Client: The target is the GspG C-terminal domain-containing protein of a type II secretion system, from Candidatus Amesbacteria, possibly just one domain of it. Its sequence is: MSIIGVLAGSTVLISISTNLQRGRDTKRKADLTAIQSALEIYRSDIGAYPAGTGTLSPTYMGTVPTDPKTKQAYAFTPAGTAYILCATLENPAGAYCVSNP

The starting design is an 89-residue minibinder: SFKEDALDFAKLLARMEKAAKDEELRRDLAGIRKKMEKLANMSPDDPEAVDRQIDIMDELFEVILKNPGELEPFTEELKKAFKKGDKAQ

The predicted pose of the binder on its target:
Amino acid sequence: MSIIGVLAGSTVLISISTNLQRGRDTKRKADLTAIQSALEIYRSDIGAYPAGTGTLSPTYMGTVPTDPKTKQAYAFTPAGTAYILCATLENPAGAYCVSNP
Amino acid sequence: SFKEDALDFAKLLARMEKAAKDEELRRDLAGIRKKMEKLANMSPDDPEAVDRQIDIMDELFEVILKNPGELEPFTEELKKAFKKGDKAQ
């Protein structure tokens, strides 16, 4: 394997890693949107947001999605008629948070 | 289509499996290929299908990292496959 072949291989691995990170981040954002929709239906029925997103299943969504890499529930902080729901993104790294309307 | 893309990816995995010289690599690739074939038969509306696709792609990446140089002939096809999978999400 030549030095040029090794460098080209490393570039492809970086490209693959970047695509995987972006794919997981896209799912994370889509998951938060789906959870928000279920939260609004829940609030409409109950009058407040639930104590945790696990309460949304099965009535308001069949399965509550989890982070595609860690398999953990997204961070959810309810406060009566408000909430913050966050995912940890990979590219760029950082918190991505959404809240009640 | 979702099924056509998954089966095309499985065909790439089968070619990599056939070319692999290391027995552990062959077993790893065969396992991933079978999971991809199973994914191809899932409904695209199944909420679990996206999770399974991500898991399969992550597993394949780990196999590539464990076997530096072994899969070099497939480098560009792999790059395209991972990019296509990203967009299908």

Where does it sit?

Consultant: None of these binders has been made or assayed, so all structures and outcomes are computed. The binder's third and fourth helices lie along a helical stretch of the target. Binder Phe61, Leu65, Thr75 and Phe82 cover a nonpolar strip formed by target Val12, Leu13, Ile16 and Leu20. Further along, binder Asp51, Asp55 and Asp58 form salt bridges with target Lys27, Lys71 and Arg24, respectively.

Client: What does D55S+K79A do?

Consultant: It is expected to hurt badly, and no reliable binding pose emerges. Binder Asp55 pairs with Lys71 in a target loop, and serine has no charge to offer it. Binder Lys79 only grazes target Val12, Ser15, Ile16 and Asn19. The lost salt bridge is a plausible cause, but the edits are not separated.

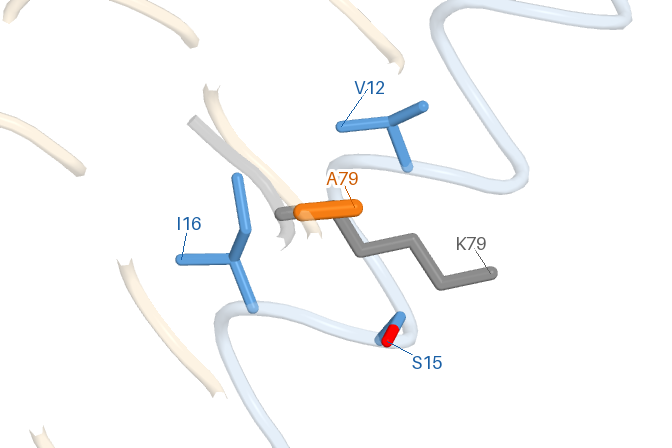
K79A near target Val12, Ser15 and Ile16, with the old side chain gray, the new one orange and target residues blue. Dashes in these pictures mark polar contacts in a single prediction; the discussion ignores those that don't recur across predictions.

Client: And D58Y+E72D+K79E+D86A?

Consultant: This is also expected to hurt severely, leaving the binder's placement uncertain. Tyr58 gives up the charge that pairs with target Arg24, and Ala86 cannot make the hydrogen bond from Asp86 to the target's Gly23 backbone. Binder Glu72 and Lys79 have little contact to lose. No single edit can be blamed.

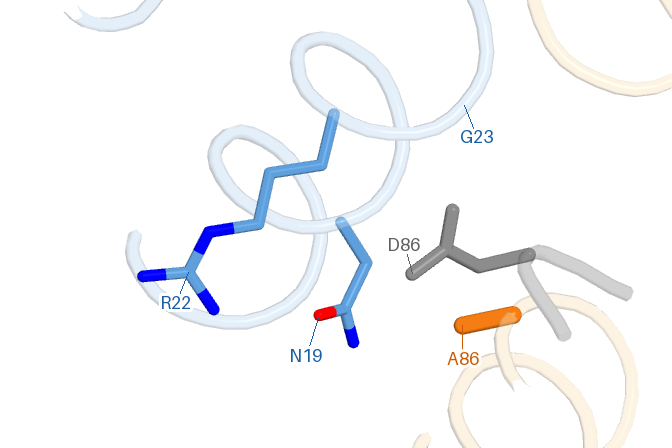
D86A, overlaid on the parent's pose, with target Asn19, Arg22 and Gly23.

Client: What about F82Y alone?

Consultant: The added hydroxyl is expected to hurt. Tyr82 rests on target Ile16 and Leu20 just as phenylalanine does, but binder Asp86 loses its hydrogen bond to target Gly23. Perhaps accommodating a polar tip in this nonpolar spot nudges the fourth helix.

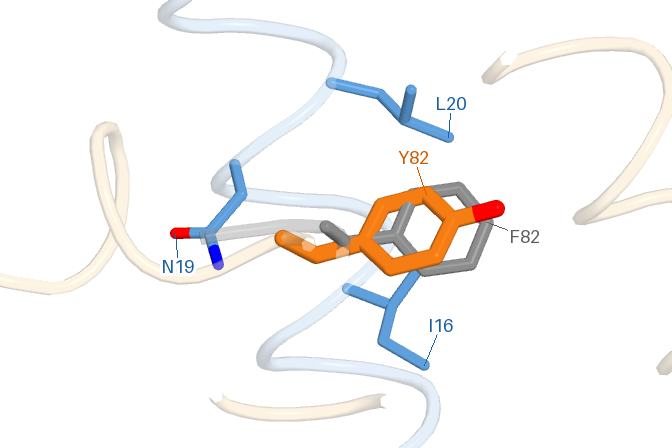
F82Y beside target Ile16, Asn19 and Leu20.

Client: How does K79I fare?

Consultant: It is expected to hurt. Isoleucine settles against target Val12, where lysine only brushes the surface, so the contacts don't explain the result. An extra nonpolar contact need not improve a design.

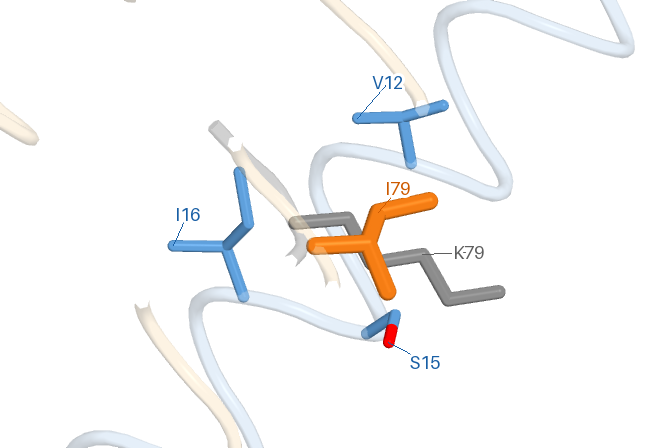
K79I with target Val12, Ser15 and Ile16.

Client: What happens with F82L?

Consultant: Expect it to hurt a great deal, with no dependable pose. Leucine is still nonpolar, but it may not reproduce the fit of the flat ring against target Ile16 and Leu20 in this parent sequence.

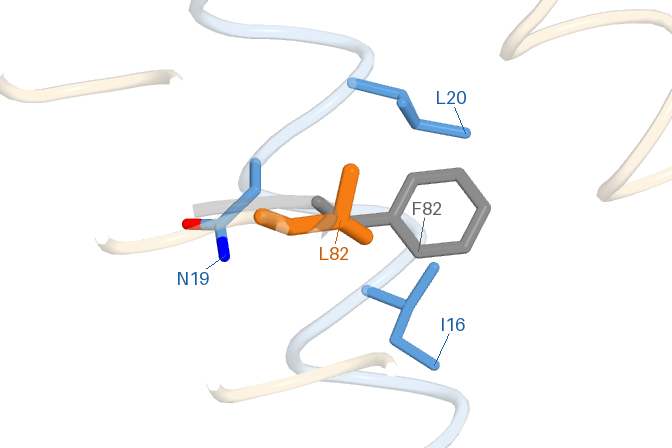
F82L next to target Ile16, Asn19 and Leu20.

Client: How about D51E+D58E+L65M+T75S?

Consultant: Together they are expected to hurt heavily, and the complex becomes uncertain. The glutamates keep their charge but lengthen the side chains that meet target Lys27 and Arg24. Met65 and Ser75 alter the surfaces touching target Leu13 and Val12. Each edit looks conservative, and any of them could contribute.

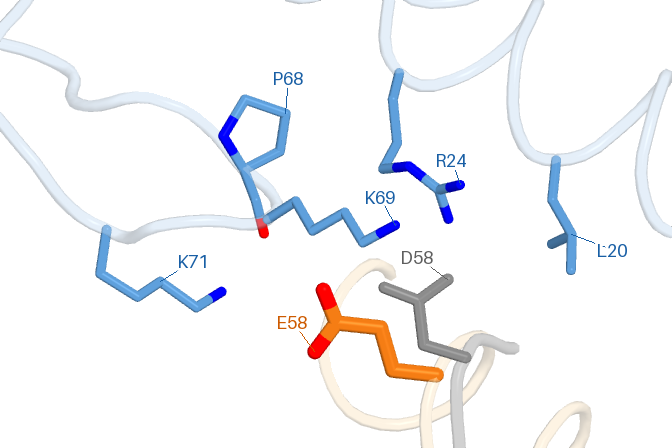
D58E, overlaid on the parent's pose, with target Leu20, Arg24, Pro68, Lys69 and Lys71.

Client: What does F61I do?

Consultant: It is expected to hurt sharply, with no convincing placement of the binder. Phe61 spans target Ile16, Ser17 and Leu20 at the center of the site. A shorter, branched side chain probably cannot cover that area as an aromatic ring does.

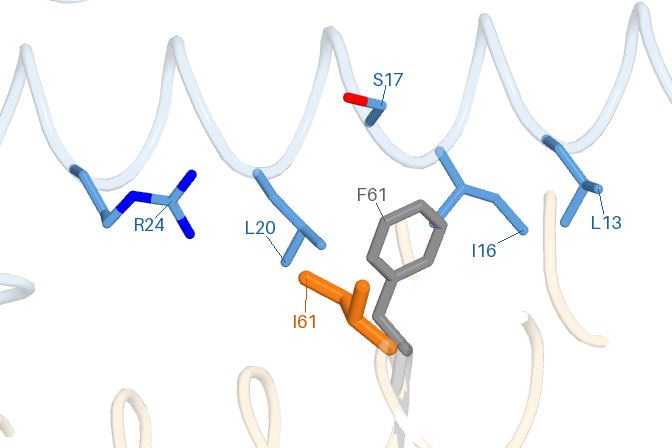
F61I, overlaid on the parent's pose, with target Leu13, Ile16, Ser17, Leu20 and Arg24.

Client: And D58N?

Consultant: This too is expected to hurt greatly, and the pose is no longer trustworthy. Asparagine is about the size of aspartate but neutral, so it cannot form the salt bridge with target Arg24. Because this edit stands alone, it suggests that the charge matters here.

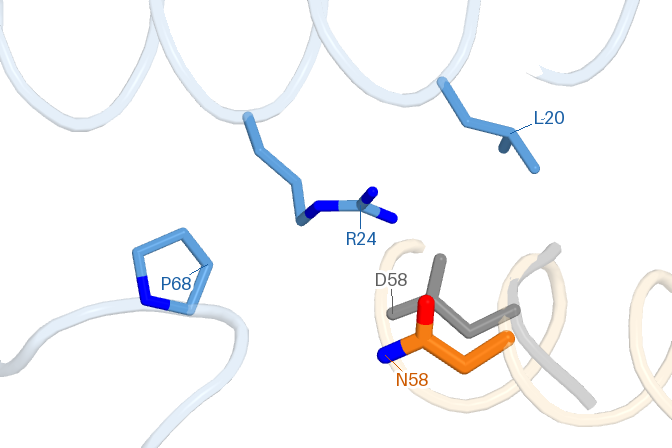
D58N, overlaid on the parent's pose, with target Leu20, Arg24 and Pro68.

Client: What about T75F?

Consultant: This edit is expected to help. Threonine reaches only target Val12, while phenylalanine covers Gly9, Val12 and Leu13. Glycine has no side chain, which likely leaves room for a ring to lie against the helix. Binder Lys79 also closes in on target Val12 and Ser15. The variant comes out ahead despite losing binder Leu65's contact with target Leu13 and binder Asp86's hydrogen bond, and it becomes the parent sequence.

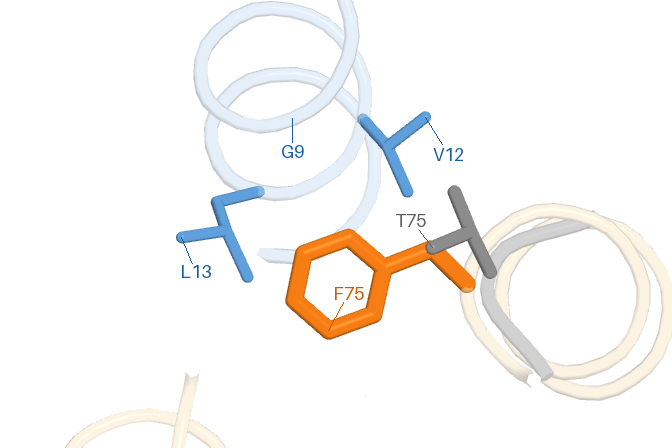
T75F with target Gly9, Val12 and Leu13.

Client: What does F61Y+Q89L do from there?

Consultant: The pair is expected to help, and both edits carry forward. Tyr61 keeps the ring against target Ile16, Ser17 and Leu20 and adds a hydrogen bond to the backbone of Leu13. At the binder's tail, Gln89 hardly reaches target Thr26, whereas Leu89 lies on Gly23. Binder Asp86 also regains its bond to that glycine. Either edit, or both, could supply the gain.

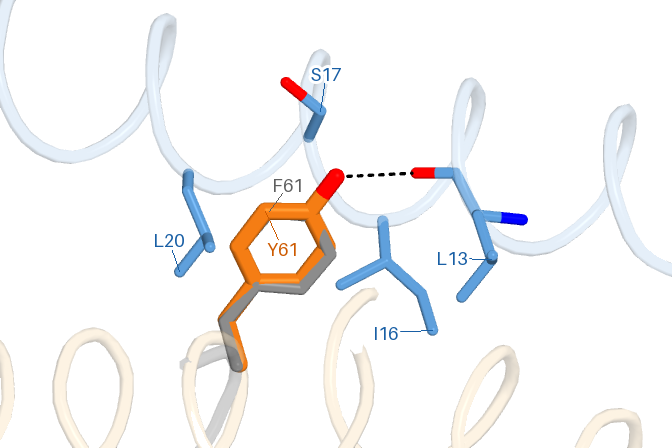
F61Y with target Leu13, Ile16, Ser17 and Leu20.

Client: And D86M?

Consultant: Methionine is expected to help, so it joins the parent sequence. Asp86 touches target Asn19 and hydrogen-bonds to Gly23. Met86 gives up that bond but stretches across Asn19, Leu20 and Gly23, and binder Lys83 now meets target Asn19. Tyr61's backbone hydrogen bond drops out too, so broader nonpolar coverage seems to outweigh those polar links.

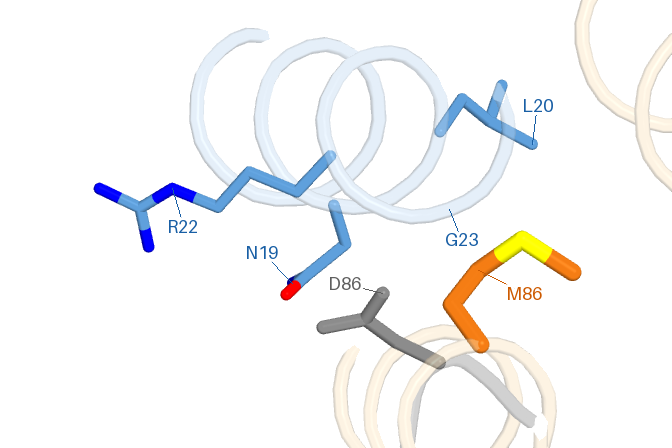
D86M with target Asn19, Leu20, Arg22 and Gly23.

Client: How does E72K do?

Consultant: It is expected to make little difference. Binder Glu72 has no lasting contact with the target, and lysine reaches the backbone of target Gly5. A hydrogen bond from a flexible side chain at the exposed rim may be worth little. The parent sequence keeps Glu72.

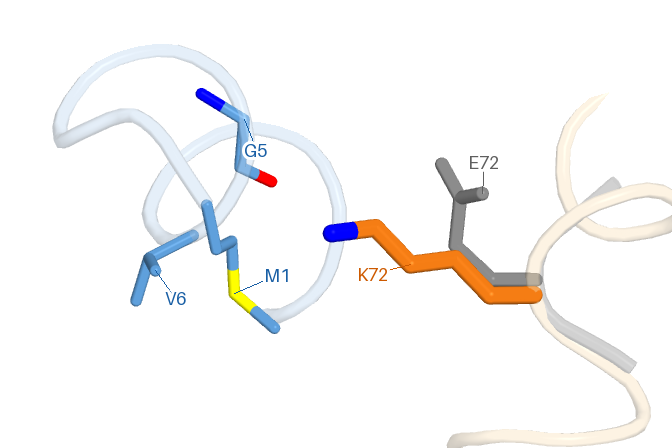
E72K near target Met1, Gly5 and Val6.

Client: What about F82W?

Consultant: Tryptophan is expected to hurt considerably. It keeps the contact with target Ile16 but loses Leu20. Binder Lys83 also comes off target Asn19, and binder Met86 off Gly23, which suggests that the larger ring props this end of the helix away from the target.

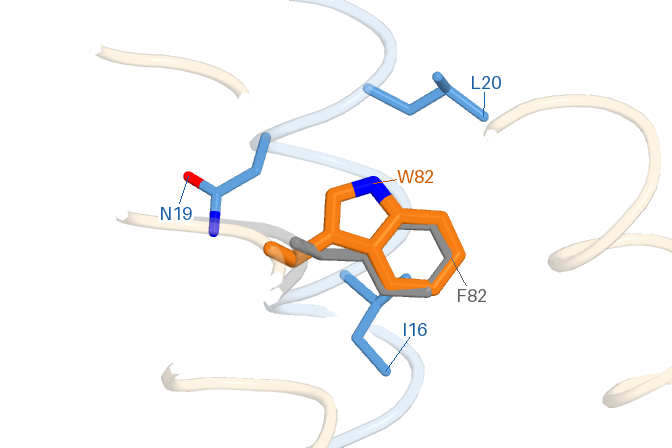
F82W beside target Ile16, Asn19 and Leu20.

Client: What does I54L+K79E+F82T+K83R do?

Consultant: The combination is expected to help, and it becomes the parent sequence. Leu54 keeps isoleucine's contacts with target Arg24, Lys27 and Pro68, and Arg83 stays on Asn19. Glu79 retains target Val12 and Ser15, adds Ile16 and hydrogen-bonds to Ser15. Thr82 touches only target Leu20, which binder Met57 now reaches too, and Tyr61 recovers its bond to the target's Leu13 backbone.

The smaller threonine may let the helices settle closer while neighbors cover what the ring leaves bare. Still, no edit can take sole credit, and nothing shows that F82T would help alone. K79E also appears in an earlier variant that fares badly, so its company matters.

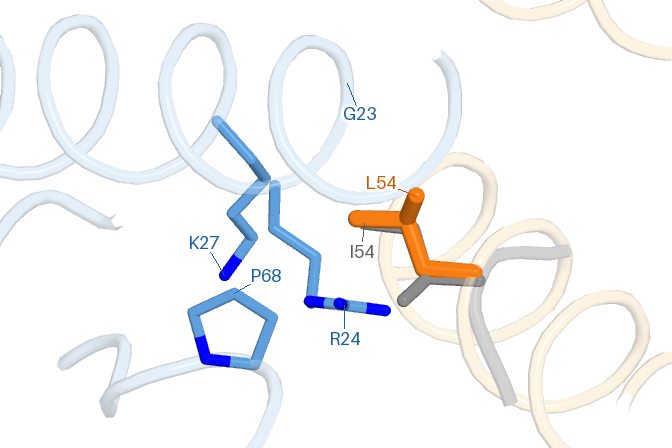
I54L with target Gly23, Arg24, Lys27 and Pro68.

Client: And V50A+L54E+M57E+E79Q?

Consultant: These are expected to hurt badly, and no credible pose remains. Ala50 shortens a side chain resting on target Lys27. Glu54 and Glu57 put charges where nonpolar residues cover target Pro68 and Leu20, which could be costly even with Arg24 and Lys27 nearby. Gln79 neutralizes the partner of target Ser15. Their separate effects are unknown.

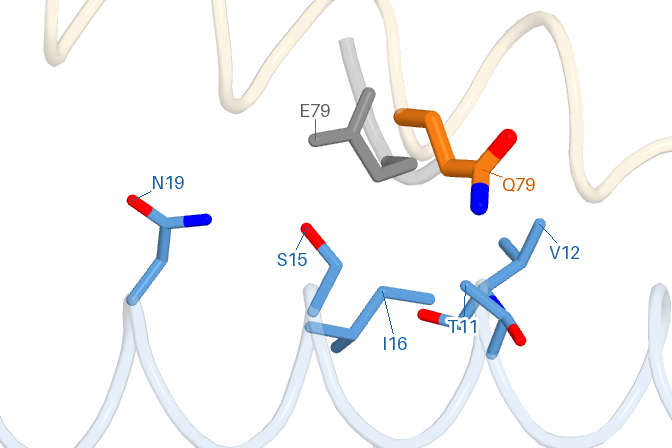
E79Q, overlaid on the parent's pose, with target Thr11, Val12, Ser15, Ile16 and Asn19.

Client: How about D55E+F75H?

Consultant: The pair is expected neither to help nor to hurt appreciably. Glu55 preserves the salt bridge with target Lys71, and His75 still lies on target Val12 and Leu13, though it misses Gly9. Keeping an acid and a ring may be enough, unless opposing effects cancel. The parent sequence stays as it is.

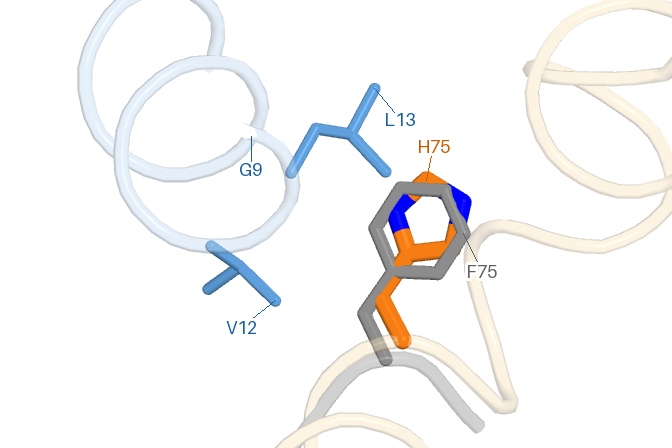
F75H with target Gly9, Val12 and Leu13.

Client: Which design is best overall?

Consultant: The one carrying I54L+F61Y+T75F+K79E+F82T+K83R+D86M+Q89L. It is predicted to be far better than the starting design, with a confidently modelled interface. Its sequence is: SFKEDALDFAKLLARMEKAAKDEELRRDLAGIRKKMEKLANMSPDDPEAVDRQLDIMDELYEVILKNPGELEPFFEELEKATRKGMKAL

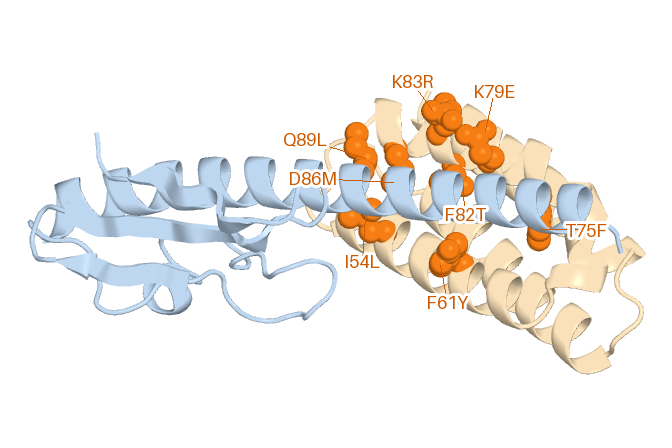
The final complex, with the target pale blue, the binder pale orange and side chains that differ from the start as orange spheres.

Client: So what does this target want from a binder?

Consultant: The predictions favor nonpolar cover along the target helix, with acids at its basic end. On the binder, that means an aromatic ring at 61 over target Ile16, Ser17 and Leu20, another at 75 over Val12 and Leu13, and methionine at 86 across Asn19, Leu20 and Gly23. Binder Val50, Leu54, Met57 and Leu89 extend the cover, and Glu79 supplies a hydrogen bond to target Ser15, though none of these is varied alone in its final form. Binder Asp58 facing target Arg24 is the best-supported charge pair, with acids at 51 and 55 meeting Lys27 and Lys71.

The predictions argue against neutralizing Asp58, replacing the ring at 61 with isoleucine and, less certainly, placing charges at 54 and 57. Position 82 needs particular care: tyrosine, leucine and tryptophan are each expected to hurt, and threonine is favored only alongside other edits. Rim positions such as 72 seem to offer little, so judge an edit by the fit of the whole interface rather than by one new contact.